Nanobody design review for a STAS domain-containing protein

The site on this STAS domain-containing protein from Verrucomicrobiota posed a problem of mixed chemistry. Its largely helical surface set valine, leucine, methionine and phenylalanine among acidic and basic side chains, so a binder had to cover nonpolar patches without stranding charges away from water. The binder was a 118-residue nanobody, numbered sequentially along its chain, as was the target. All structures and binding outcomes described here were computed, and none came from an assay.

Target sequence: MINHDVLDVGNTDGFVWVRLKGKGSFSTSPQLKGFIERSMECGEKRFVIDLGDCPAMDSTFMGTLAGLAMRLSRTEGGQMHLNGVCDRNRQSLQDLGLEDLLEIDPVDSEWRGHVEDVRETLEPLSGEDPNNPDADHLLEAHRTLCEARKENAEKFSTVLDVLEKRVVGE

Starting nanobody: EVQLVESGGGLVQPGGSLTLSCAASGFTIRNYIMAWYRQAPGKKRELVAGITNFGLTTYMDSVKGRFTISRDNAKNSVYLQMNSLRAEDTAVYYCAAPSSSDFTKHYWGQGTLVTVSS

Folding the sequences together gives this model.
Amino acid sequence: MINHDVLDVGNTDGFVWVRLKGKGSFSTSPQLKGFIERSMECGEKRFVIDLGDCPAMDSTFMGTLAGLAMRLSRTEGGQMHLNGVCDRNRQSLQDLGLEDLLEIDPVDSEWRGHVEDVRETLEPLSGEDPNNPDADHLLEAHRTLCEARKENAEKFSTVLDVLEKRVVGE
Amino acid sequence: EVQLVESGGGLVQPGGSLTLSCAASGFTIRNYIMAWYRQAPGKKRELVAGITNFGLTTYMDSVKGRFTISRDNAKNSVYLQMNSLRAEDTAVYYCAAPSSSDFTKHYWGQGTLVTVSS
Repeated sequence: MINHDVLDVGNTDGFVWVRLKGKGSFSTSPQLKGFIERSMECGEKRFVIDLGDCPAMDSTFMGTLAGLAMRLSRTEGGQMHLNGVCDRNRQSLQDLGLEDLLEIDPVDSEWRGHVEDVRETLEPLSGEDPNNPDADHLLEAHRTLCEARKENAEKFSTVLDVLEKRVVGE
Repeated sequence: EVQLVESGGGLVQPGGSLTLSCAASGFTIRNYIMAWYRQAPGKKRELVAGITNFGLTTYMDSVKGRFTISRDNAKNSVYLQMNSLRAEDTAVYYCAAPSSSDFTKHYWGQGTLVTVSS
């Protein structure tokens, strides 16, 4: 159940919803990114990432959220709201300097009184489980974290060293 | 407590081989990128080889074809097989991992000395 039931999706009240059940990690971030990017290609601009059942996030997942938020901030009418961020996850976002980039639990949003009703309408994101997040995904996520706050480069220097050198191919 | 403990260093003749091991404790390496660095006297520490959590490997140019990095998640260990050793490979070799989930610091071992000399 872990890998196949992680993301529930839907469209209601003018927002595209993505609900994550379980850890936000490099294993789930490619599906989330792909779904949101495909939705943006179809003209959607307003997103809610429901993290009410997400107990922890890794740096790849947070970098993925940051990258999507940056893209939506450059899109007229673009919005990405986070719902249900627990204290642990809020601290993780703050430690990486993402608290001003991500709209966490906005008090005046149209969807705020309807979360449980929306959750009942969501459907599992269908498709084959992508078996391999690739090195490009990890690299992009970590570069985005460094773009969001330059002090993150020291935190991820070993990760960046390895990932940036892997593309030196024959 | 988090520890990375390197072993397998020593004195070897040019053309010889060594296998370095890095045993991790206090965390599991399964979801970490792992790397070997080296530092020769009077030089800056440099990346030798890296291996991602899904098995992709990278190498510095001067060791390509001679060194092989591998990981064994069941033993919570990383290895560096060093073949065709040269005098320029003489250095202290360090195992490294970033702290992926809490992002507070990078983990480094204490190092193991490799000396390539006649």

Each round edited the parent, meaning the best nanobody up to that point.

Round 1. The edit was F54S in CDR2, and it was predicted to hurt binding. F54 had rested against target D134, A135 and L138, whereas the serine variant could not be placed reliably. A small hydroxyl side chain probably could not replace the ring's nonpolar cover of the alanine and leucine. F54 was retained.

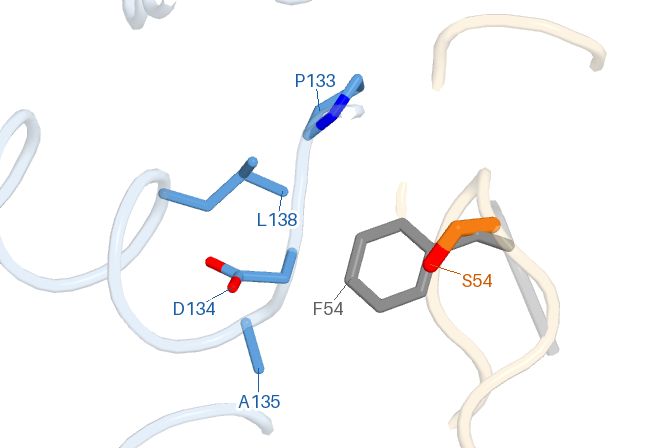
F54S near target P133, D134, A135 and L138, with the old side chain in gray, the new one in orange and target residues in blue. These views use one predicted model apiece and draw its polar contacts as dashes; the text follows the consensus of the predictions, so the two can differ.

Round 2. According to the model, Y59R in CDR2 likely had little effect on binding. The tyrosine had no consistent partner, while the arginine formed a salt bridge with target E170. Binder F54 also gained contact with target P133, and binder F103 with target K155. The charge pair may only have repaid the cost of shedding water, and the parent stayed unchanged.

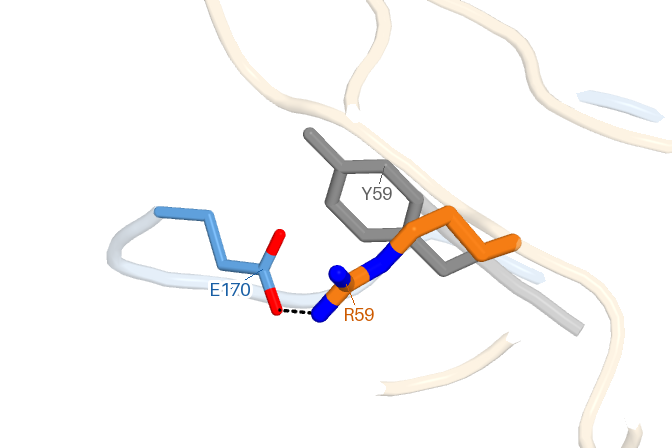
Y59R with target E170.

Round 3. With N53S in CDR2, engagement with the target was expected to be preserved. The asparagine had lain against target F26, which the serine only grazed, and binder F54 picked up target P133. The contact with F26 therefore seemed to contribute little. The edit was not kept.

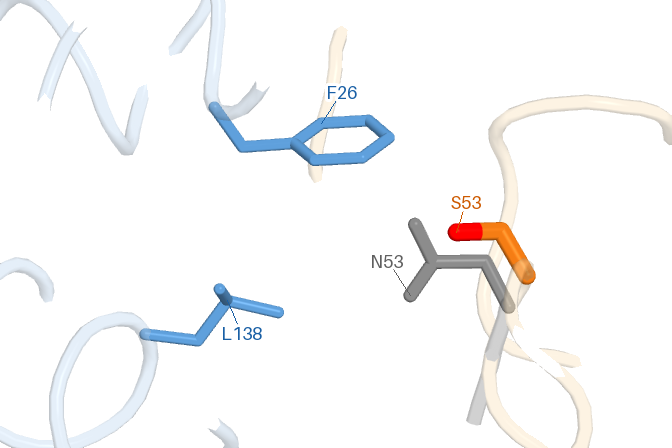
N53S with target F26 and L138.

Round 4. Next came T58Y in CDR2, which was predicted to weaken binding. The threonine had sat against target K165 and R166, and the tyrosine variant had no dependable binding geometry. An aromatic ring was plausibly too large for the space beside those residues. The parent stood.

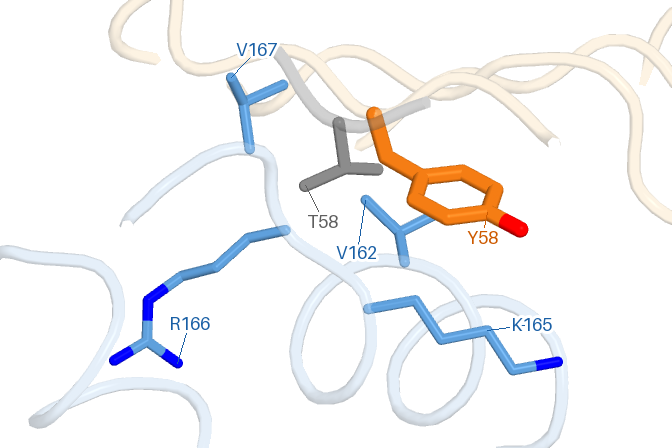
T58Y with target V162, K165, R166 and V167.

Round 5. The model indicated that H106Y in CDR3 likely diminished binding. The histidine had hydrogen-bonded to target S157 and the backbone of E154 while touching K155, F156 and S157. The variant's placement was uncertain, but the longer tyrosine may have been unable to fit against this stretch of helix. The edit was dropped.

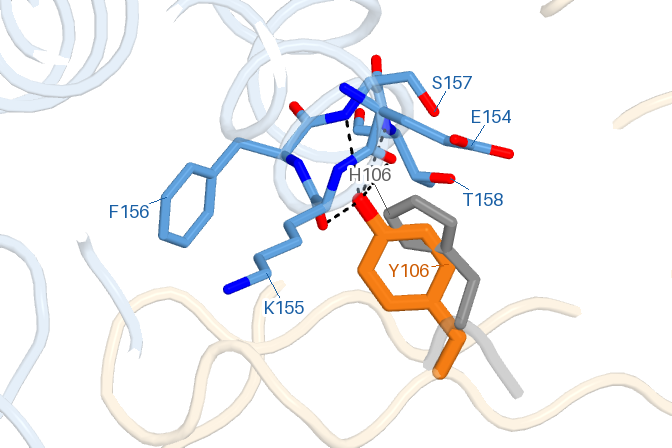
H106Y with target E154, K155, F156, S157 and T158.

Round 6. When the binder took on I33T+G50E, in CDR1 and CDR2 respectively, its predicted engagement was impaired. I33 had covered target V159, V162 and L163, and G50 had just reached V162. No reliable arrangement emerged for the variant. Lost hydrophobic cover or a charge crowded against valine could each explain the result, but the pairing did not separate them. Neither edit was kept.

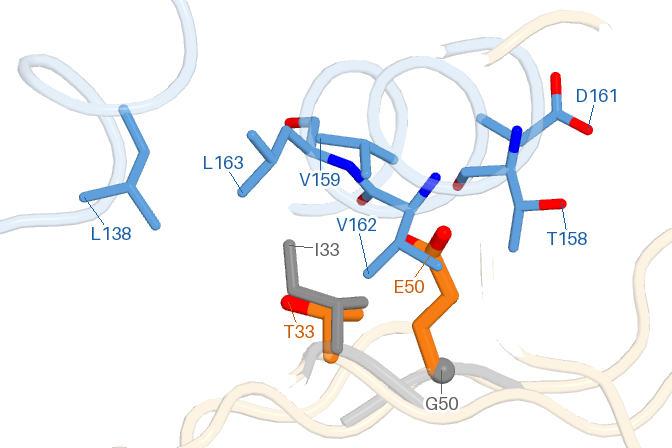
I33T+G50E laid onto the parent's pose, with target L138, T158, V159, D161, V162 and L163.

Round 7. This round tried A35H in CDR1, which was computed to hurt binding. The alanine had made only glancing contact with target T158 and V162, and the histidine variant could not be positioned with confidence. Light contact apparently did not mean there was room for a ring. A35 stayed.

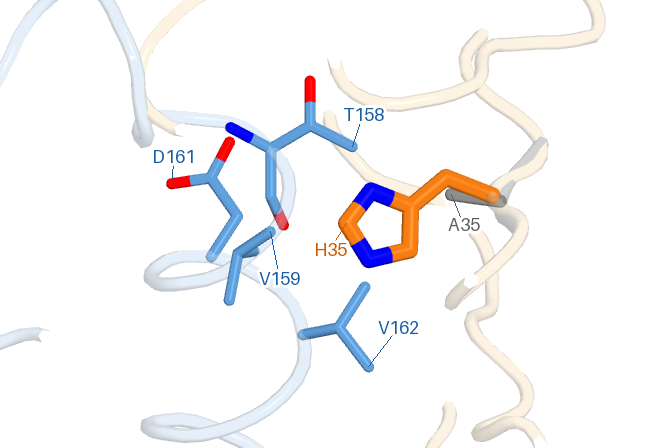
A35H laid onto the parent's pose, with target T158, V159, D161 and V162.

Round 8. By the model's account, T58E likely reduced binding. Glutamate might seem a natural partner for target K165 and R166, which the threonine had touched, yet no trustworthy complex resulted. Taken with the tyrosine result, this suggested that size mattered more here than complementary charge. The parent was unchanged.

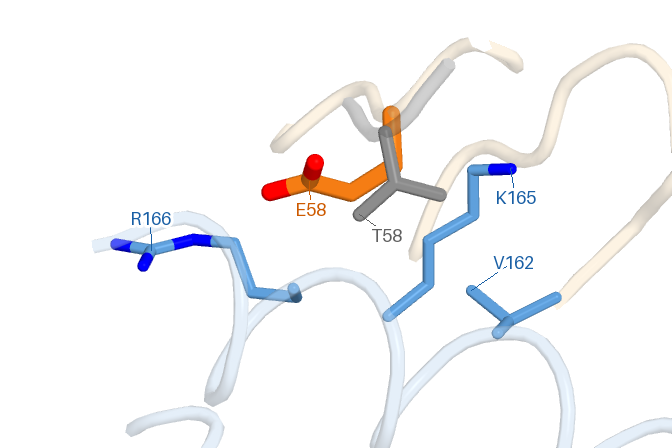
T58E with target V162, K165 and R166.

Round 9. With P98A in CDR3, engagement was predicted to be enhanced. The proline had contacted target T158 and V159, while the alanine kept only T158. Elsewhere, binder F54 exchanged target D134 for P133. These contacts did not explain the gain, although removing proline's backbone constraint may have let the loop settle more favorably. This variant became the parent.

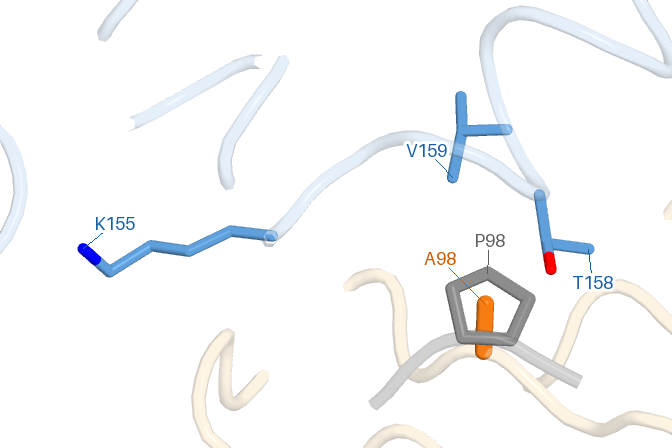
P98A with target K155, T158 and V159.

Round 10. The next edit was T58A, and it was predicted to help binding. In the current parent the threonine touched target V162 and R166, and the alanine held both while adding K165. A lone methyl group probably fitted more closely against the valine and the aliphatic stems of the basic residues. T58A was carried forward alongside P98A.

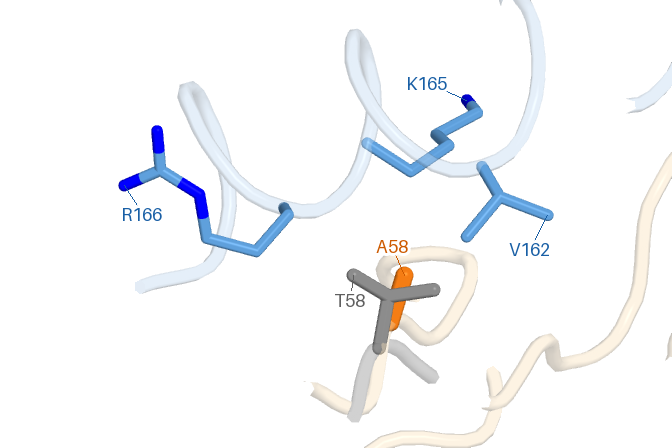
T58A with target V162, K165 and R166.

Round 11. The model suggested that A58S left binding about the same. The serine kept the alanine's contacts with target V162, K165 and R166 and added a hydrogen bond to the V162 backbone, while binder F103 gained target K155. Serine appeared small enough to fit, with its new bond perhaps just offsetting the dehydration of its hydroxyl. Alanine was retained.

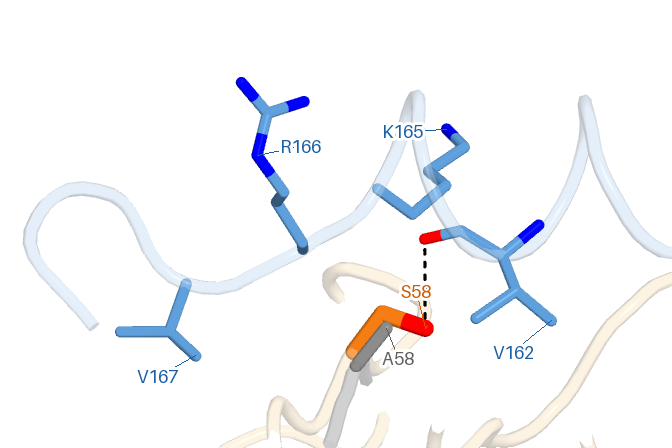
A58S with target V162, K165, R166 and V167.

Round 12. When the binder took on F103R in CDR3, its modelled engagement was preserved. The phenylalanine had nestled among target M62, S92, D95, L96 and F156, whereas the arginine found no lasting partner. New contacts elsewhere may have compensated: binder F54 reached target F26, the binder T57 backbone hydrogen-bonded to target R166, and binder S100 formed a backbone-to-backbone hydrogen bond with target S59. The parent kept F103.

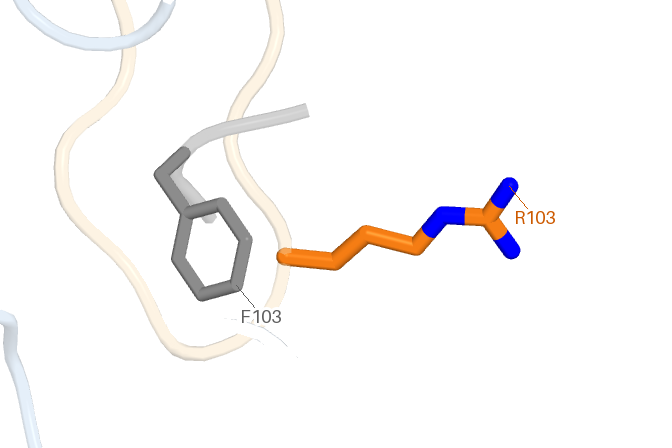
F103R with the parent laid onto the new pose and no target residue near enough to draw.

Round 13. Next was H106S, which made no appreciable difference to predicted binding. In this parent the histidine touched and hydrogen-bonded to target T158. The serine made no persistent contact, but the backbone bond between binder S100 and target S59 appeared again. Histidine itself thus seemed dispensable when its replacement was small. The edit was not adopted.

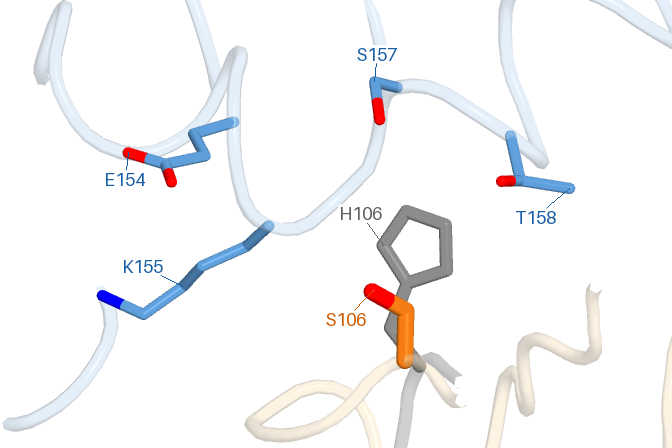
H106S with target E154, K155, S157 and T158.

Round 14. According to the model, G50T likely diminished binding by a large margin. The glycine had only brushed target V162, and the threonine variant could not be placed reliably. The lack of a side chain probably allowed the target helix to approach closely, a reading also consistent with round 6. G50 stayed.

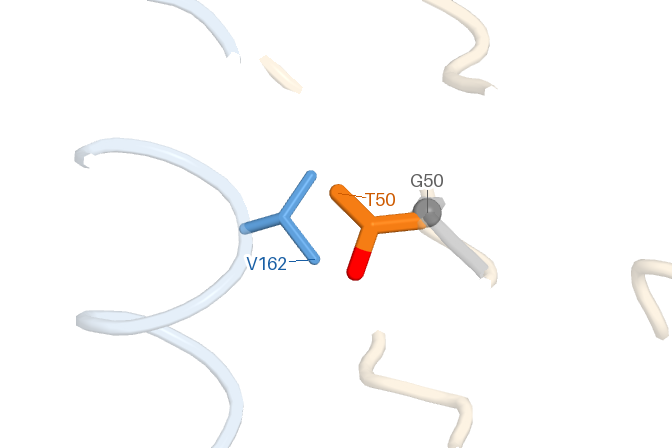
G50T laid onto the parent's pose, with target V162.

Round 15. With Y59R+H106N, engagement was expected to be enhanced. Where the tyrosine had skimmed target K165, the arginine made a backbone-to-backbone hydrogen bond with it, lay against target V167 and formed a salt bridge with E170. The asparagine traded the histidine's contacts with target T158 for a hydrogen bond to the K155 backbone. Binder Y37 gained contact with target T158, and binder S100 and S101 hydrogen-bonded to target S59 and K23 respectively, while binder F103 lost target D95. Y59R alone had been neutral in an earlier parent and H106N was never tried alone, so neither could take sole credit. Both were carried forward.

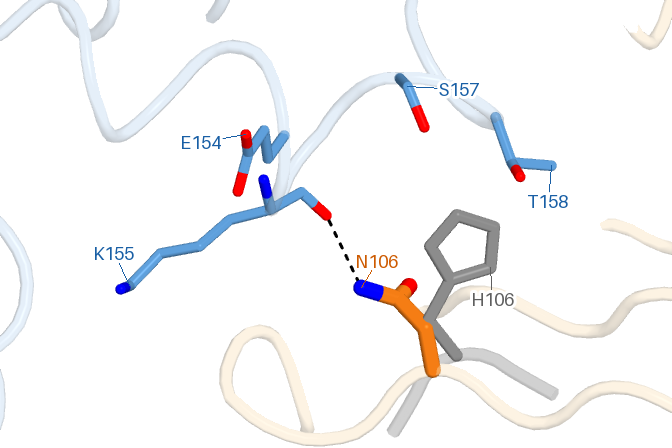
H106N with target E154, K155, S157 and T158.

Round 16. F103R was tried on the new parent, and it was predicted to hurt binding severely. The ring had contacted target S59, M62, S92, L96 and F156, whereas the arginine sat near the like charge of target R88. Binder Y37 also lost its packing against target T158, and binder S101 its bond to target K23. Repulsion and lost nonpolar contact probably both contributed. Unlike in round 12, the parent already had the S100 backbone bond, so that bond could offer no fresh compensation. F103 was retained.

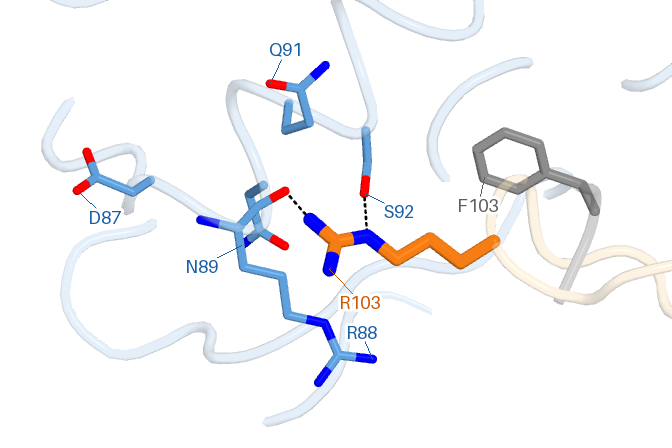
F103R with the parent laid onto the new pose, showing target D87, R88, N89, Q91 and S92.

The best design was the round 15 variant, carrying T58A+Y59R+P98A+H106N. Its predicted binding was far better than that of the start, and its interface was modelled with confidence.

Final nanobody: EVQLVESGGGLVQPGGSLTLSCAASGFTIRNYIMAWYRQAPGKKRELVAGITNFGLTARMDSVKGRFTISRDNAKNSVYLQMNSLRAEDTAVYYCAAASSSDFTKNYWGQGTLVTVSS

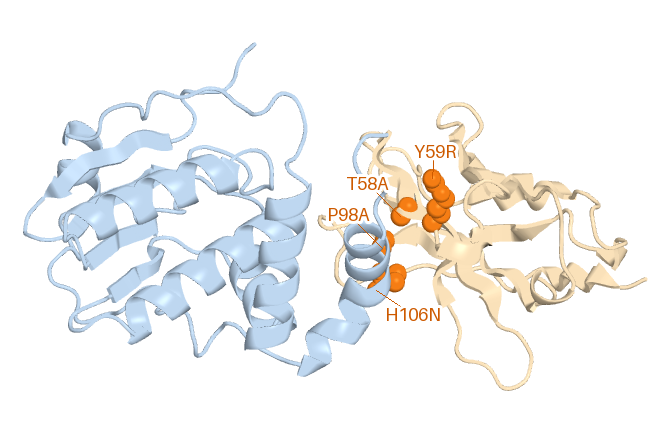
The final complex, with the target in pale blue, the binder in pale orange and side chains that differ from the start as orange spheres.

Overall, the predictions favored nonpolar cover of several target patches. Binder I33 covered target V159 and V162, binder F54 lay on target P133 and L138, and binder F103 met target M62, L96 and F156. The framework also took part, though it was never edited: L47 lay against target D161, V162 and K165, and Y37 hydrogen-bonded to target T158 and D161. Around these, the favored design paired arginine at binder 59, facing target E170, with asparagine at 106, facing the target K155 backbone. Backbone hydrogen bonds joined binder T57, R59 and S100 to target V167, K165 and S59 respectively.

Near target residues 158 to 166, the predictions preferred small binder residues: alanine at 35 and 98, glycine at 50, and alanine or serine at 58. They argued against added bulk at 35, 50 or 58, even with an apparently complementary charge at 58, and against tyrosine at 106, serine in place of the ring at 54, and arginine at 103 in the final interface.